The target is a TIGR02594 family protein.

Target sequence: MQTRSLYRQPSNLFTRHSEQHEGATVRYSWMDIANNERGVKEVVGNTHNPRIIAYHATTTLKATTDEVPWCSSFLNWVMKEAKYPLTRSAAAVSWATYGQPCELQLGCIVVFRRRGGNHVGLCVGFTPTHIMVLGGNQANEVNVRPYPRADFIGARLPKPLKSADQQILNTRLGN

Starting binder sequence: MTEKEKQDIIALIFVVFKSVMNPGGESKFKKLKGLSDEETALELMEEMKKNGFSDIYDSFKKMLEQ

Predicted structure:
Amino acid sequence: MQTRSLYRQPSNLFTRHSEQHEGATVRYSWMDIANNERGVKEVVGNTHNPRIIAYHATTTLKATTDEVPWCSSFLNWVMKEAKYPLTRSAAAVSWATYGQPCELQLGCIVVFRRRGGNHVGLCVGFTPTHIMVLGGNQANEVNVRPYPRADFIGARLPKPLKSADQQILNTRLGN
Amino acid sequence: MTEKEKQDIIALIFVVFKSVMNPGGESKFKKLKGLSDEETALELMEEMKKNGFSDIYDSFKKMLEQ
């Protein structure tokens, strides 16, 4: 059953949109951690961004250059900082079986099929046709980009959720 | 694009703003100026751009220019 939040008719625009996406102002604990990394990007030349190398250090590959694909490394780093389990894999597809499945929602982990592999990031919004993703290695940077829902293959949350994050999920499920 | 698709993008702008900006910041943009939903969404895009979210601004600008 579709959630009723997308079809509610609130009394004014901000109230309507807030009610349609109840919990948008209350975020899962990993979301602020990920948001604080926006703008981290690969450096040109012979040097490498030590922040991206730190992301890689959370995976068993432990890549030492910022040119190795790092969307999964970034999300591993975010989950480590949020004190949740990691995949420890540099492969974006490792997130497709991570934790527990969920309905597409704000702050969930989203995995995509892409030409040449997979991509992973965090949902910050969606329409029937697109998902807005906060992720690493998007145009060589941590930023927000749209991806077609046609490429989307799975939504995940950590398991178990800590108490505050479980409360957010319960509210979104109508409990 | 259809009117529904446009309204979906407008709603998405509001949701993304709430997802990435400080909680409650959007309240200053509600109908204090008598703006339509679309006009308000455009102001939210500008605010996100001013706060370092040029990536979001560019994405929405492209979507709206369909």

All structures and effects on binding described here were predicted by computation, not measured in a laboratory.

## Round 1: Phe53→Tyr

The binder's Phe53, in a loop, lay against target Arg38. Tyrosine was predicted to be advantageous, and this design became the template. The ring stayed on Arg38 and its hydroxyl found no steady partner, so the contacts did not clearly explain the gain. Elsewhere, binder Asp8 acquired a hydrogen bond to target Thr129, while binder Val15, Lys18 and Ser19 each lost a contact.

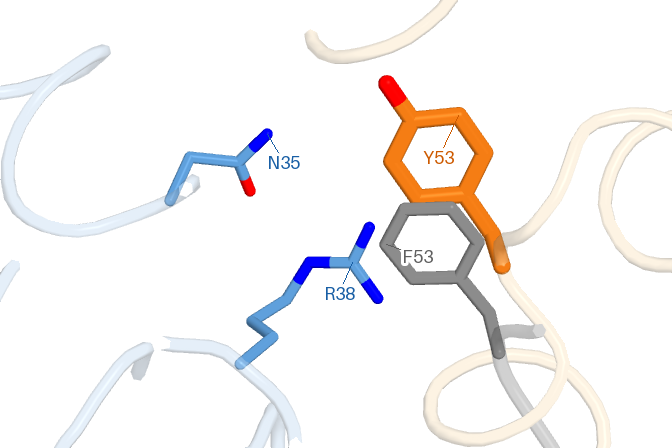
Phe53→Tyr beside target Asn35 and Arg38, with the old side chain gray, the new one orange and target residues blue. Each close-up shows one of several predicted models, with close polar atoms joined by dashes; the description keeps to bonds found in a majority of the models.

## Round 2: Leu12→Gln/Glu26→Gln

In the binder's first helix, Leu12 rested on target Gly125, Phe126, Thr127 and Met132; Glu26, in the second, had no steady partner. The pair was predicted to be severely damaging, and no reliable binding arrangement emerged. Burying a polar amide on this strand surface was the likelier cause, although the substitutions were not separated.

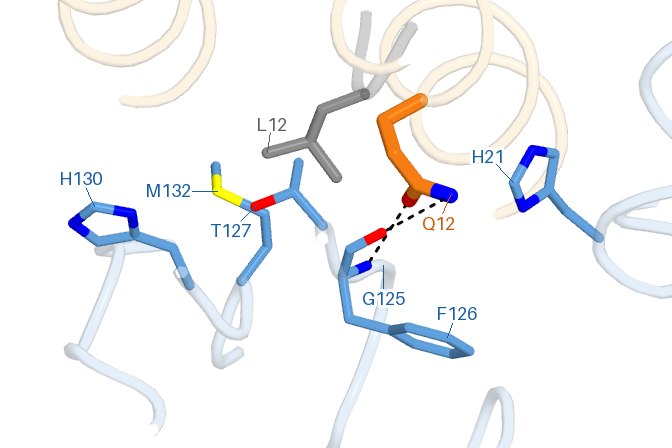
Leu12→Gln with target Gly125, Phe126, Thr127 and Met132.

## Round 3: Ser19→Thr/Ser59→Lys

Binder Ser19, in the first helix, hydrogen-bonded to the backbone of target Val124 and, through its own backbone, to Arg27. Ser59, in the fourth, bonded to target Arg145 and the Val144 backbone. The variant scored far below the template and could not be placed with confidence. Threonine's branch may have crowded its site, or lysine may have been repelled by Arg145.

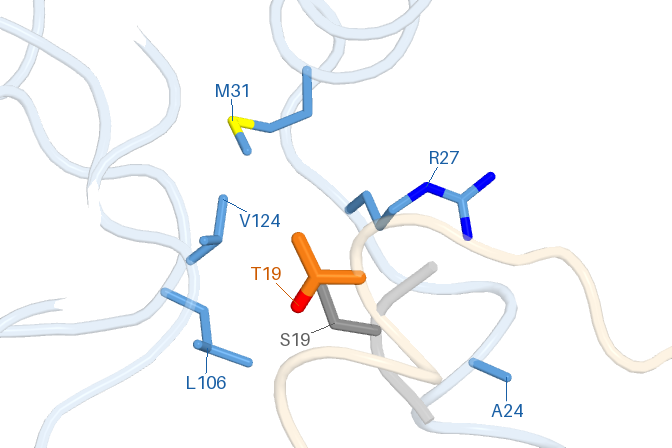
Ser19→Thr among target Arg27, Met31, Leu106 and Val124.

## Round 4: Asp8→Ser

Asp8, early in the binder's first helix, formed a hydrogen bond with target Thr129. Serine was predicted to be damaging. It touched target Thr127 instead, the binder shifted, and binder Ser59 lost its bond to target Arg145. The shorter, neutral side chain probably held this edge of the site less well.

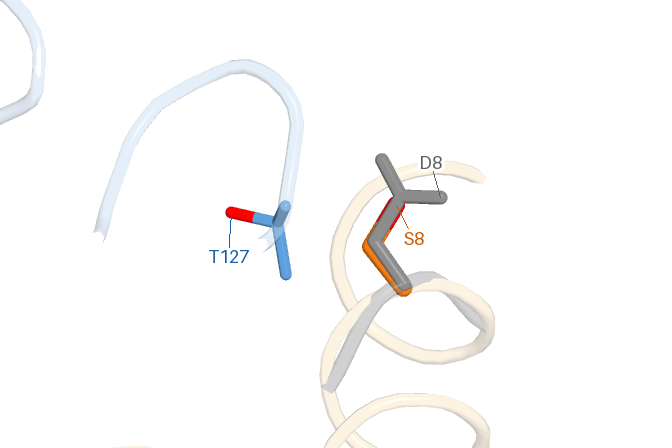
Asp8→Ser near target Thr127, with the old binder superimposed on the new pose.

## Round 5: Lys4→Glu

Lys4, near the binder's amino terminus, made no lasting contact with the target. The charge reversal was predicted to be tolerated but brought no gain, so it was not kept. Glutamate also remained free, which probably explained the indifference, although the binder moved and its Ser59 again parted from target Arg145.

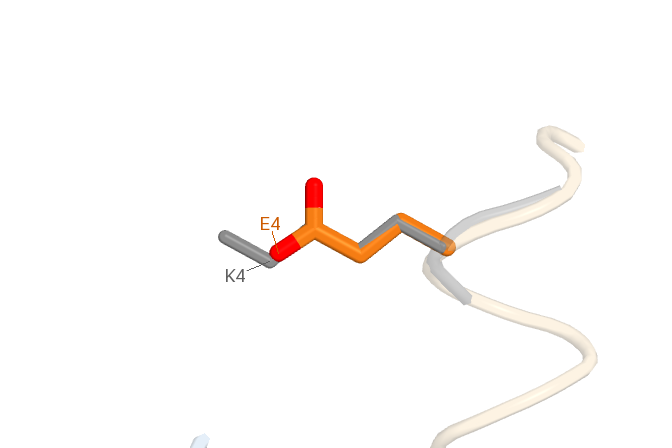
Lys4→Glu, with the old binder superimposed on the new pose and no target residue close enough to draw.

## Round 6: Leu12→Met/Leu44→Lys

Binder Leu12 covered target Gly125 to Thr127 and Met132, while Leu44, in the third helix, only grazed target Phe14. Together the substitutions scored below the template. Met12 reached the same four residues and Lys44 none, but the binder shifted, losing hydrogen bonds from its Asp8 and Ser19. Flexible methionine may have seated the helix less precisely, or lysine may have disturbed the binder's own packing.

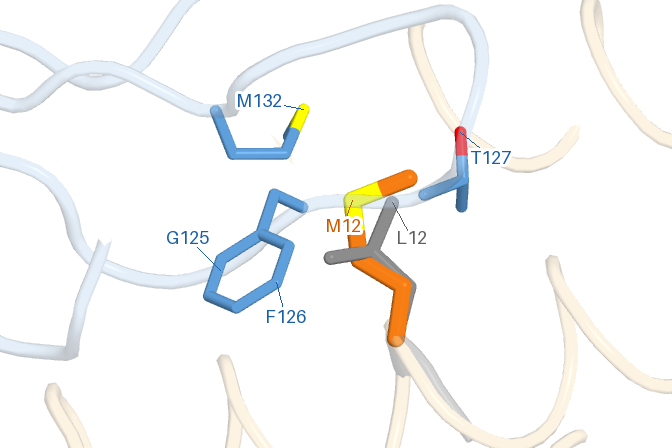
Leu12→Met against target Gly125, Phe126, Thr127 and Met132, with the old binder superimposed on the new pose.

## Round 7: Phe14→Met

The binder's Phe14, in the first helix, leaned on the target's Leu13 and Phe14. Methionine scored level with the template, which was retained. It touched only target Phe14, and the binder resettled, trading some contacts for others. An aromatic ring therefore seemed dispensable here.

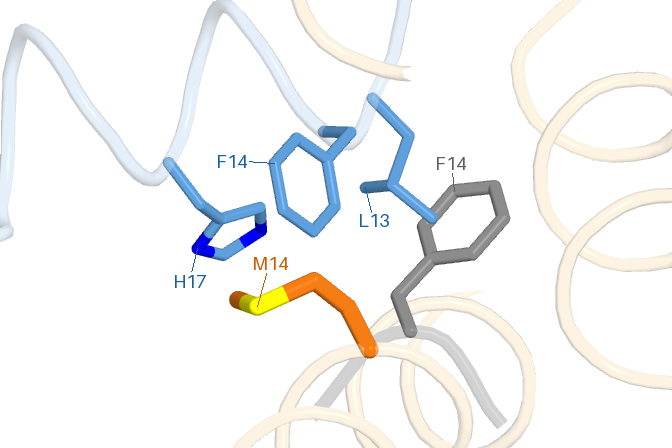
Phe14→Met beside target Leu13, Phe14 and His17.

## Round 8: Lys18→Arg/Ser59→Ile

Binder Lys18, in the first helix, lay against target Ser18, and binder Ser59 hydrogen-bonded to target Arg145 and the Val144 backbone. This combination was predicted to be strongly advantageous and became the template.

In the shifted complex, the backbone of Arg18 bonded to target Arg27, and Ile59 packed against target Arg145 and Pro146. Binder Val15 regained target Leu106, and binder Ser19 added contacts with target Asn35 and Val124. Several polar links were lost, including a salt bridge from binder Asp55 to target Arg38. Nonpolar packing at position 59 and a better seated first helix may have outweighed them, but neither substitution could be credited alone.

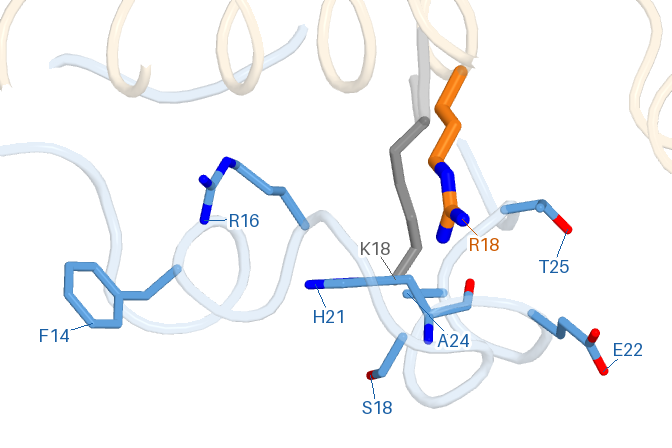
Lys18→Arg near target Arg16, Ser18, His21 and Ala24.

## Round 9: Gln7→Lys

Gln7, in the binder's first helix, had no regular partner on the target. The prediction was essentially unchanged with lysine, and the template stayed. Lys7 made no steady contact either, as would be expected of a position facing solvent.

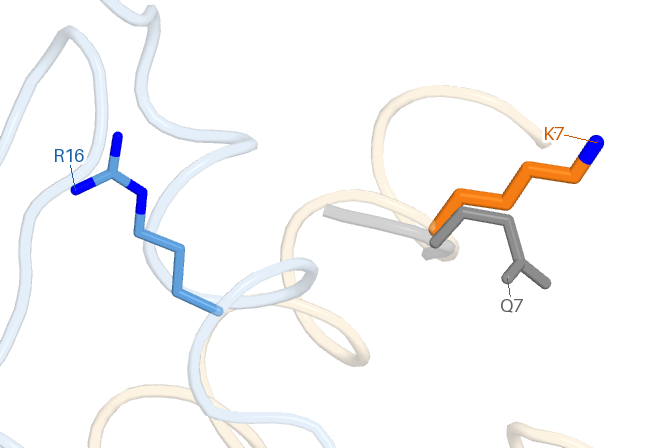
Gln7→Lys with target Arg16.

## Round 10: Ser19→Gln

Binder Ser19 bonded through its backbone to target Arg27 and Asn35, and both touched Val124 and bonded to its backbone. Glutamine was predicted to be tolerated, without displacing the template. It kept the bonds to Arg27 and Asn35 and packed against target Arg27, Leu106 and Val124, perhaps compensating for the lost bond to Val124. Size alone was thus an unlikely objection to threonine in round 3.

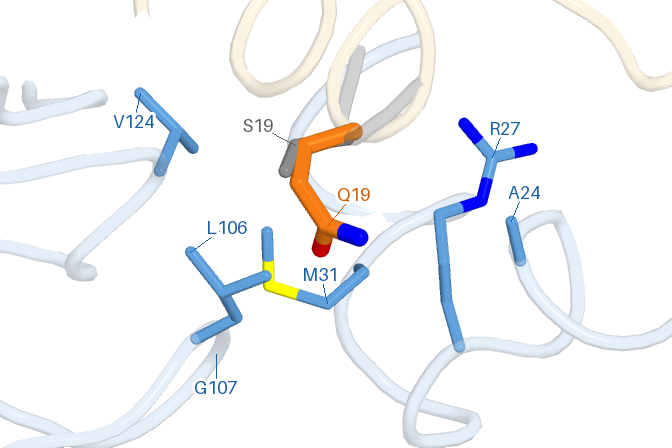
Ser19→Gln among target Arg27, Met31, Leu106 and Val124.

## Round 11: Val16→Ile/Glu26→Met

Val16, in the binder's first helix, sat on target Met132, and binder Glu26 just brushed target Thr25. The double substitution scored far below the template, leaving no credible model of the complex. Isoleucine's extra carbon may have overfilled a tight space. However, both this round and round 2 removed Glu26, so a role for that residue could not be excluded.

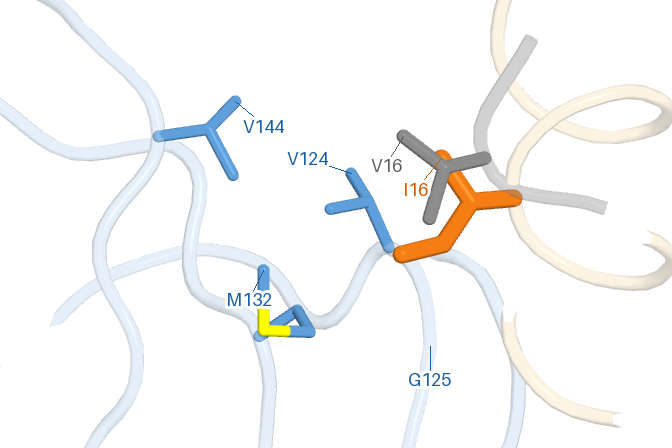
Val16→Ile facing target Val124, Gly125, Met132 and Val144.

## Round 12: Leu12→Met

Binder Leu12, still spanning target Gly125, Phe126, Thr127 and Met132, was now replaced on its own. Methionine was predicted to be severely damaging. It kept only Gly125 and Phe126, and the binder slid: its Arg18 and Ser19 lost their backbone hydrogen bonds, and Arg18 came near the like charge of target Arg27. Together with rounds 2 and 6, this suggested that the site recognized leucine's branched shape as well as its hydrophobicity.

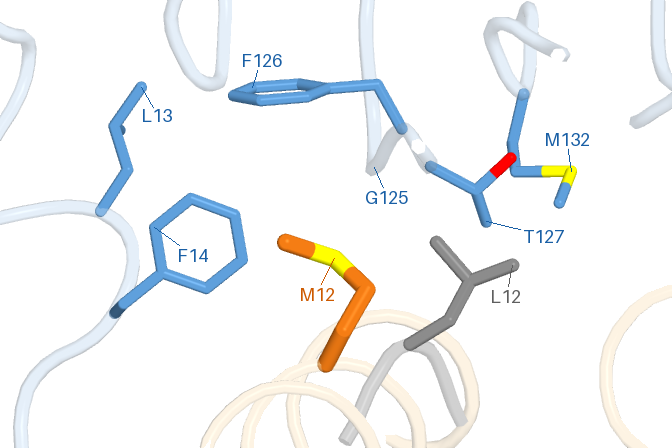
Leu12→Met with target Gly125, Phe126, Thr127 and Met132.

## Round 13: Asp37→Glu/Ile59→Trp

Asp37, in the binder's third helix, made marginal contact with target Arg16, while binder Ile59 lay on target Arg145 and Pro146. The variant scored below the template. Glu37 found no steady partner, and Trp59 left Arg145 to cover target His130, Met132 and Pro146. Hydrogen bonds from binder Tyr53 to target Asn35 and from binder Asp55 to target Asn143 disappeared. The bulky indole may have displaced its neighbors, though Glu37 could have contributed.

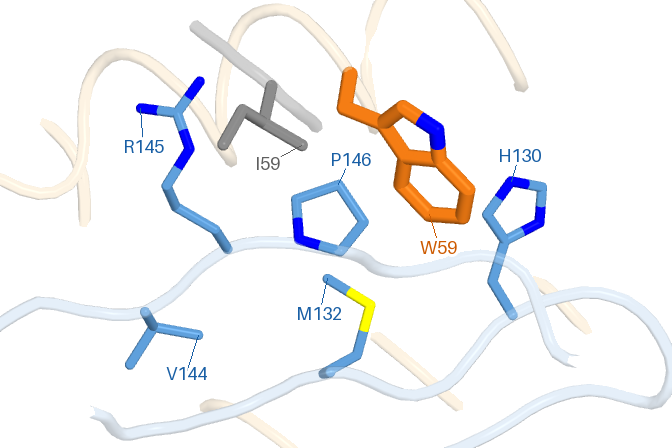
Ile59→Trp near target His130, Met132, Arg145 and Pro146.

## Round 14: Tyr53→Phe

In this template, binder Tyr53 hydrogen-bonded to target Asn35 and packed against Arg38 and Val144. Reverting to phenylalanine was predicted to be tolerated, and tyrosine was retained. The ring kept both packing contacts without the hydrogen bond, implying that the hydroxyl added little here despite the gain in round 1.

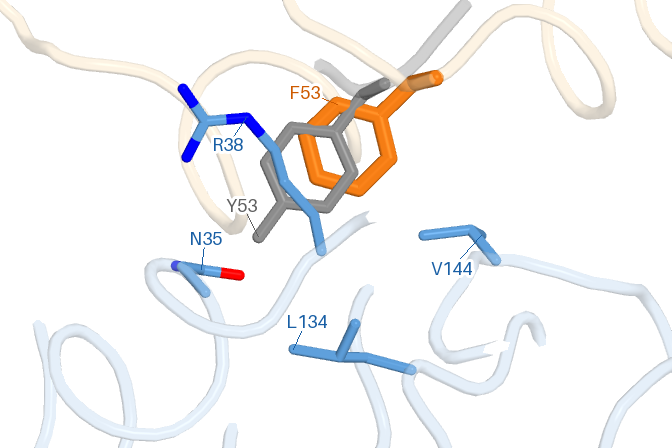
Tyr53→Phe among target Asn35, Arg38, Leu134 and Val144.

## Round 15: Met21→Tyr/Lys33→Tyr

Met21, in the loop after the binder's first helix, bonded through its backbone to target Arg27; Lys33, in the second helix, had no consistent target contact. Introducing both tyrosines was predicted to be highly damaging. Tyr21 kept the bond and Tyr33 stayed free, but the binder moved, separating its Asn51 from target Arg38 and its Tyr53 from target Asn35 and Val144. Either ring may have acted indirectly, by disturbing the binder's fold.

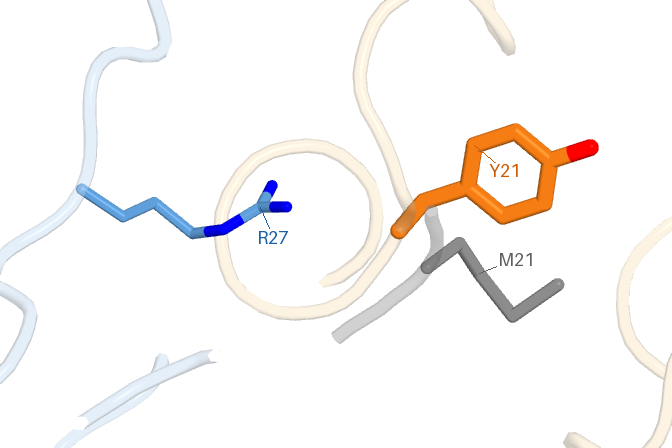
Met21→Tyr beside target Arg27.

## Round 16: Val15→Gln

Val15, in the binder's first helix, touched target Leu106. Glutamine scored above the template and was carried forward. It kept Leu106, added target Gly125 and hydrogen-bonded to the backbone of target Phe126. As the binder shifted, its Val16 formed a backbone-to-backbone bond with target Val124, its Asp8 met target Pro128 and its Asp37 met target Ser11, although Tyr53 lost target Asn35 and Val144. The longer side chain probably helped by preserving nonpolar contact while its amide satisfied an exposed strand edge.

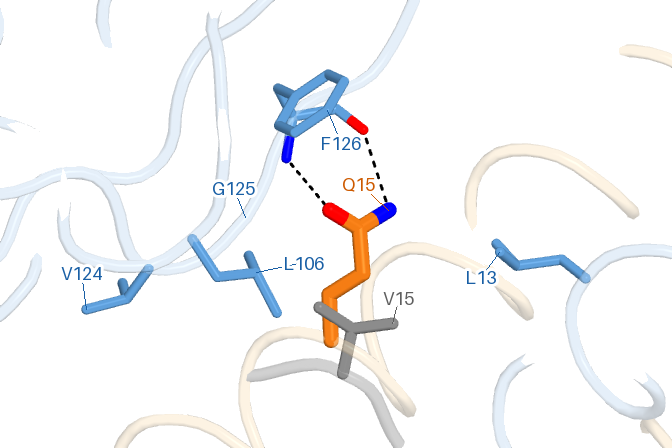
Val15→Gln with target Leu106, Val124, Gly125 and Phe126.

## Round 17: Gln7→Lys

Binder Gln7 still lacked a steady target partner in the new template. Lysine again made no appreciable difference to the prediction and was not adopted. It remained unengaged, consistent with an exposed position, while a shift of the binder separated its Asp37 from target Ser11.

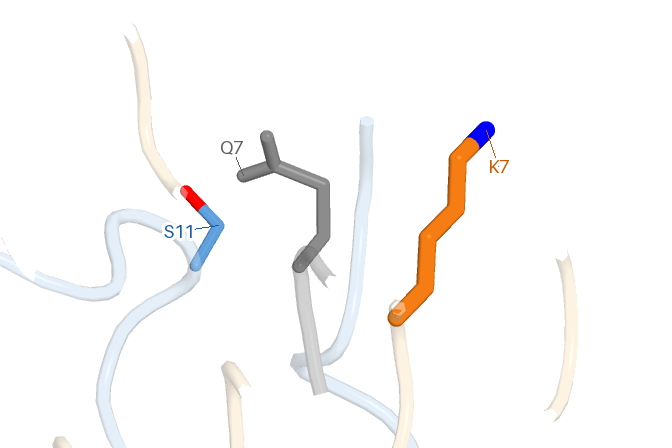
Gln7→Lys with target Ser11.

## What the target favors

The best design came from round 16 and carried Val15→Gln/Lys18→Arg/Phe53→Tyr/Ser59→Ile. It scored far above the starting binder, with a confidently predicted interface.

Final binder sequence: MTEKEKQDIIALIFQVFRSVMNPGGESKFKKLKGLSDEETALELMEEMKKNGYSDIYDIFKKMLEQ

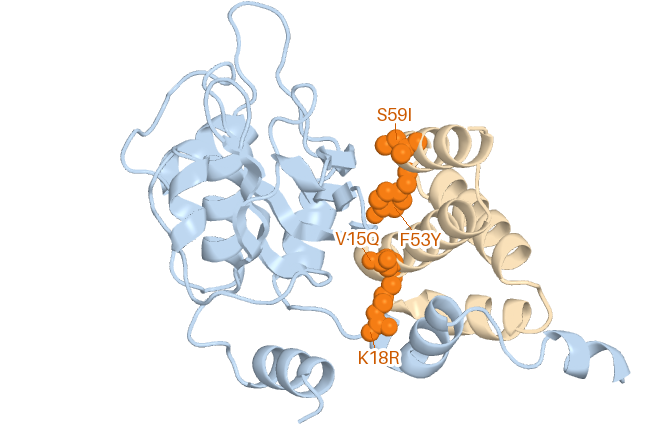
The final complex, with the target pale blue, the binder pale orange and the side chains that differ from the start as orange spheres.

The predictions favored a first helix fitted closely to the target's Val124 to Thr127 stretch and Met132. On the binder, this meant leucine at position 12, glutamine at 15 to reach the strand backbone, probably a residue as small as valine at 16, and aspartate over serine at 8. The backbones of binder residues 18, 19 and 21 engaged target Arg27, and either serine or glutamine suited position 19.

Further along the binder, the predictions favored an aromatic ring at 53 against target Arg38. Asp55 paired with target Arg145, and Ile56 and Phe60 covered target Val144 and Met132, though these three were never varied. Arg18 and Ile59 were best kept together, since their predicted benefit was seen only as a pair and Ile59 was not among the final design's steady contacts. Binder positions 4, 7 and 14 accepted the changes tried.

The clearest thing to avoid was methionine at binder position 12. Gln12, Ile16, Thr19, Lys44, Lys59, Trp59, Glu37, tyrosine at 21 or 33, and replacement of Glu26 also warranted caution, although each was predicted to be damaging only in combination with another substitution.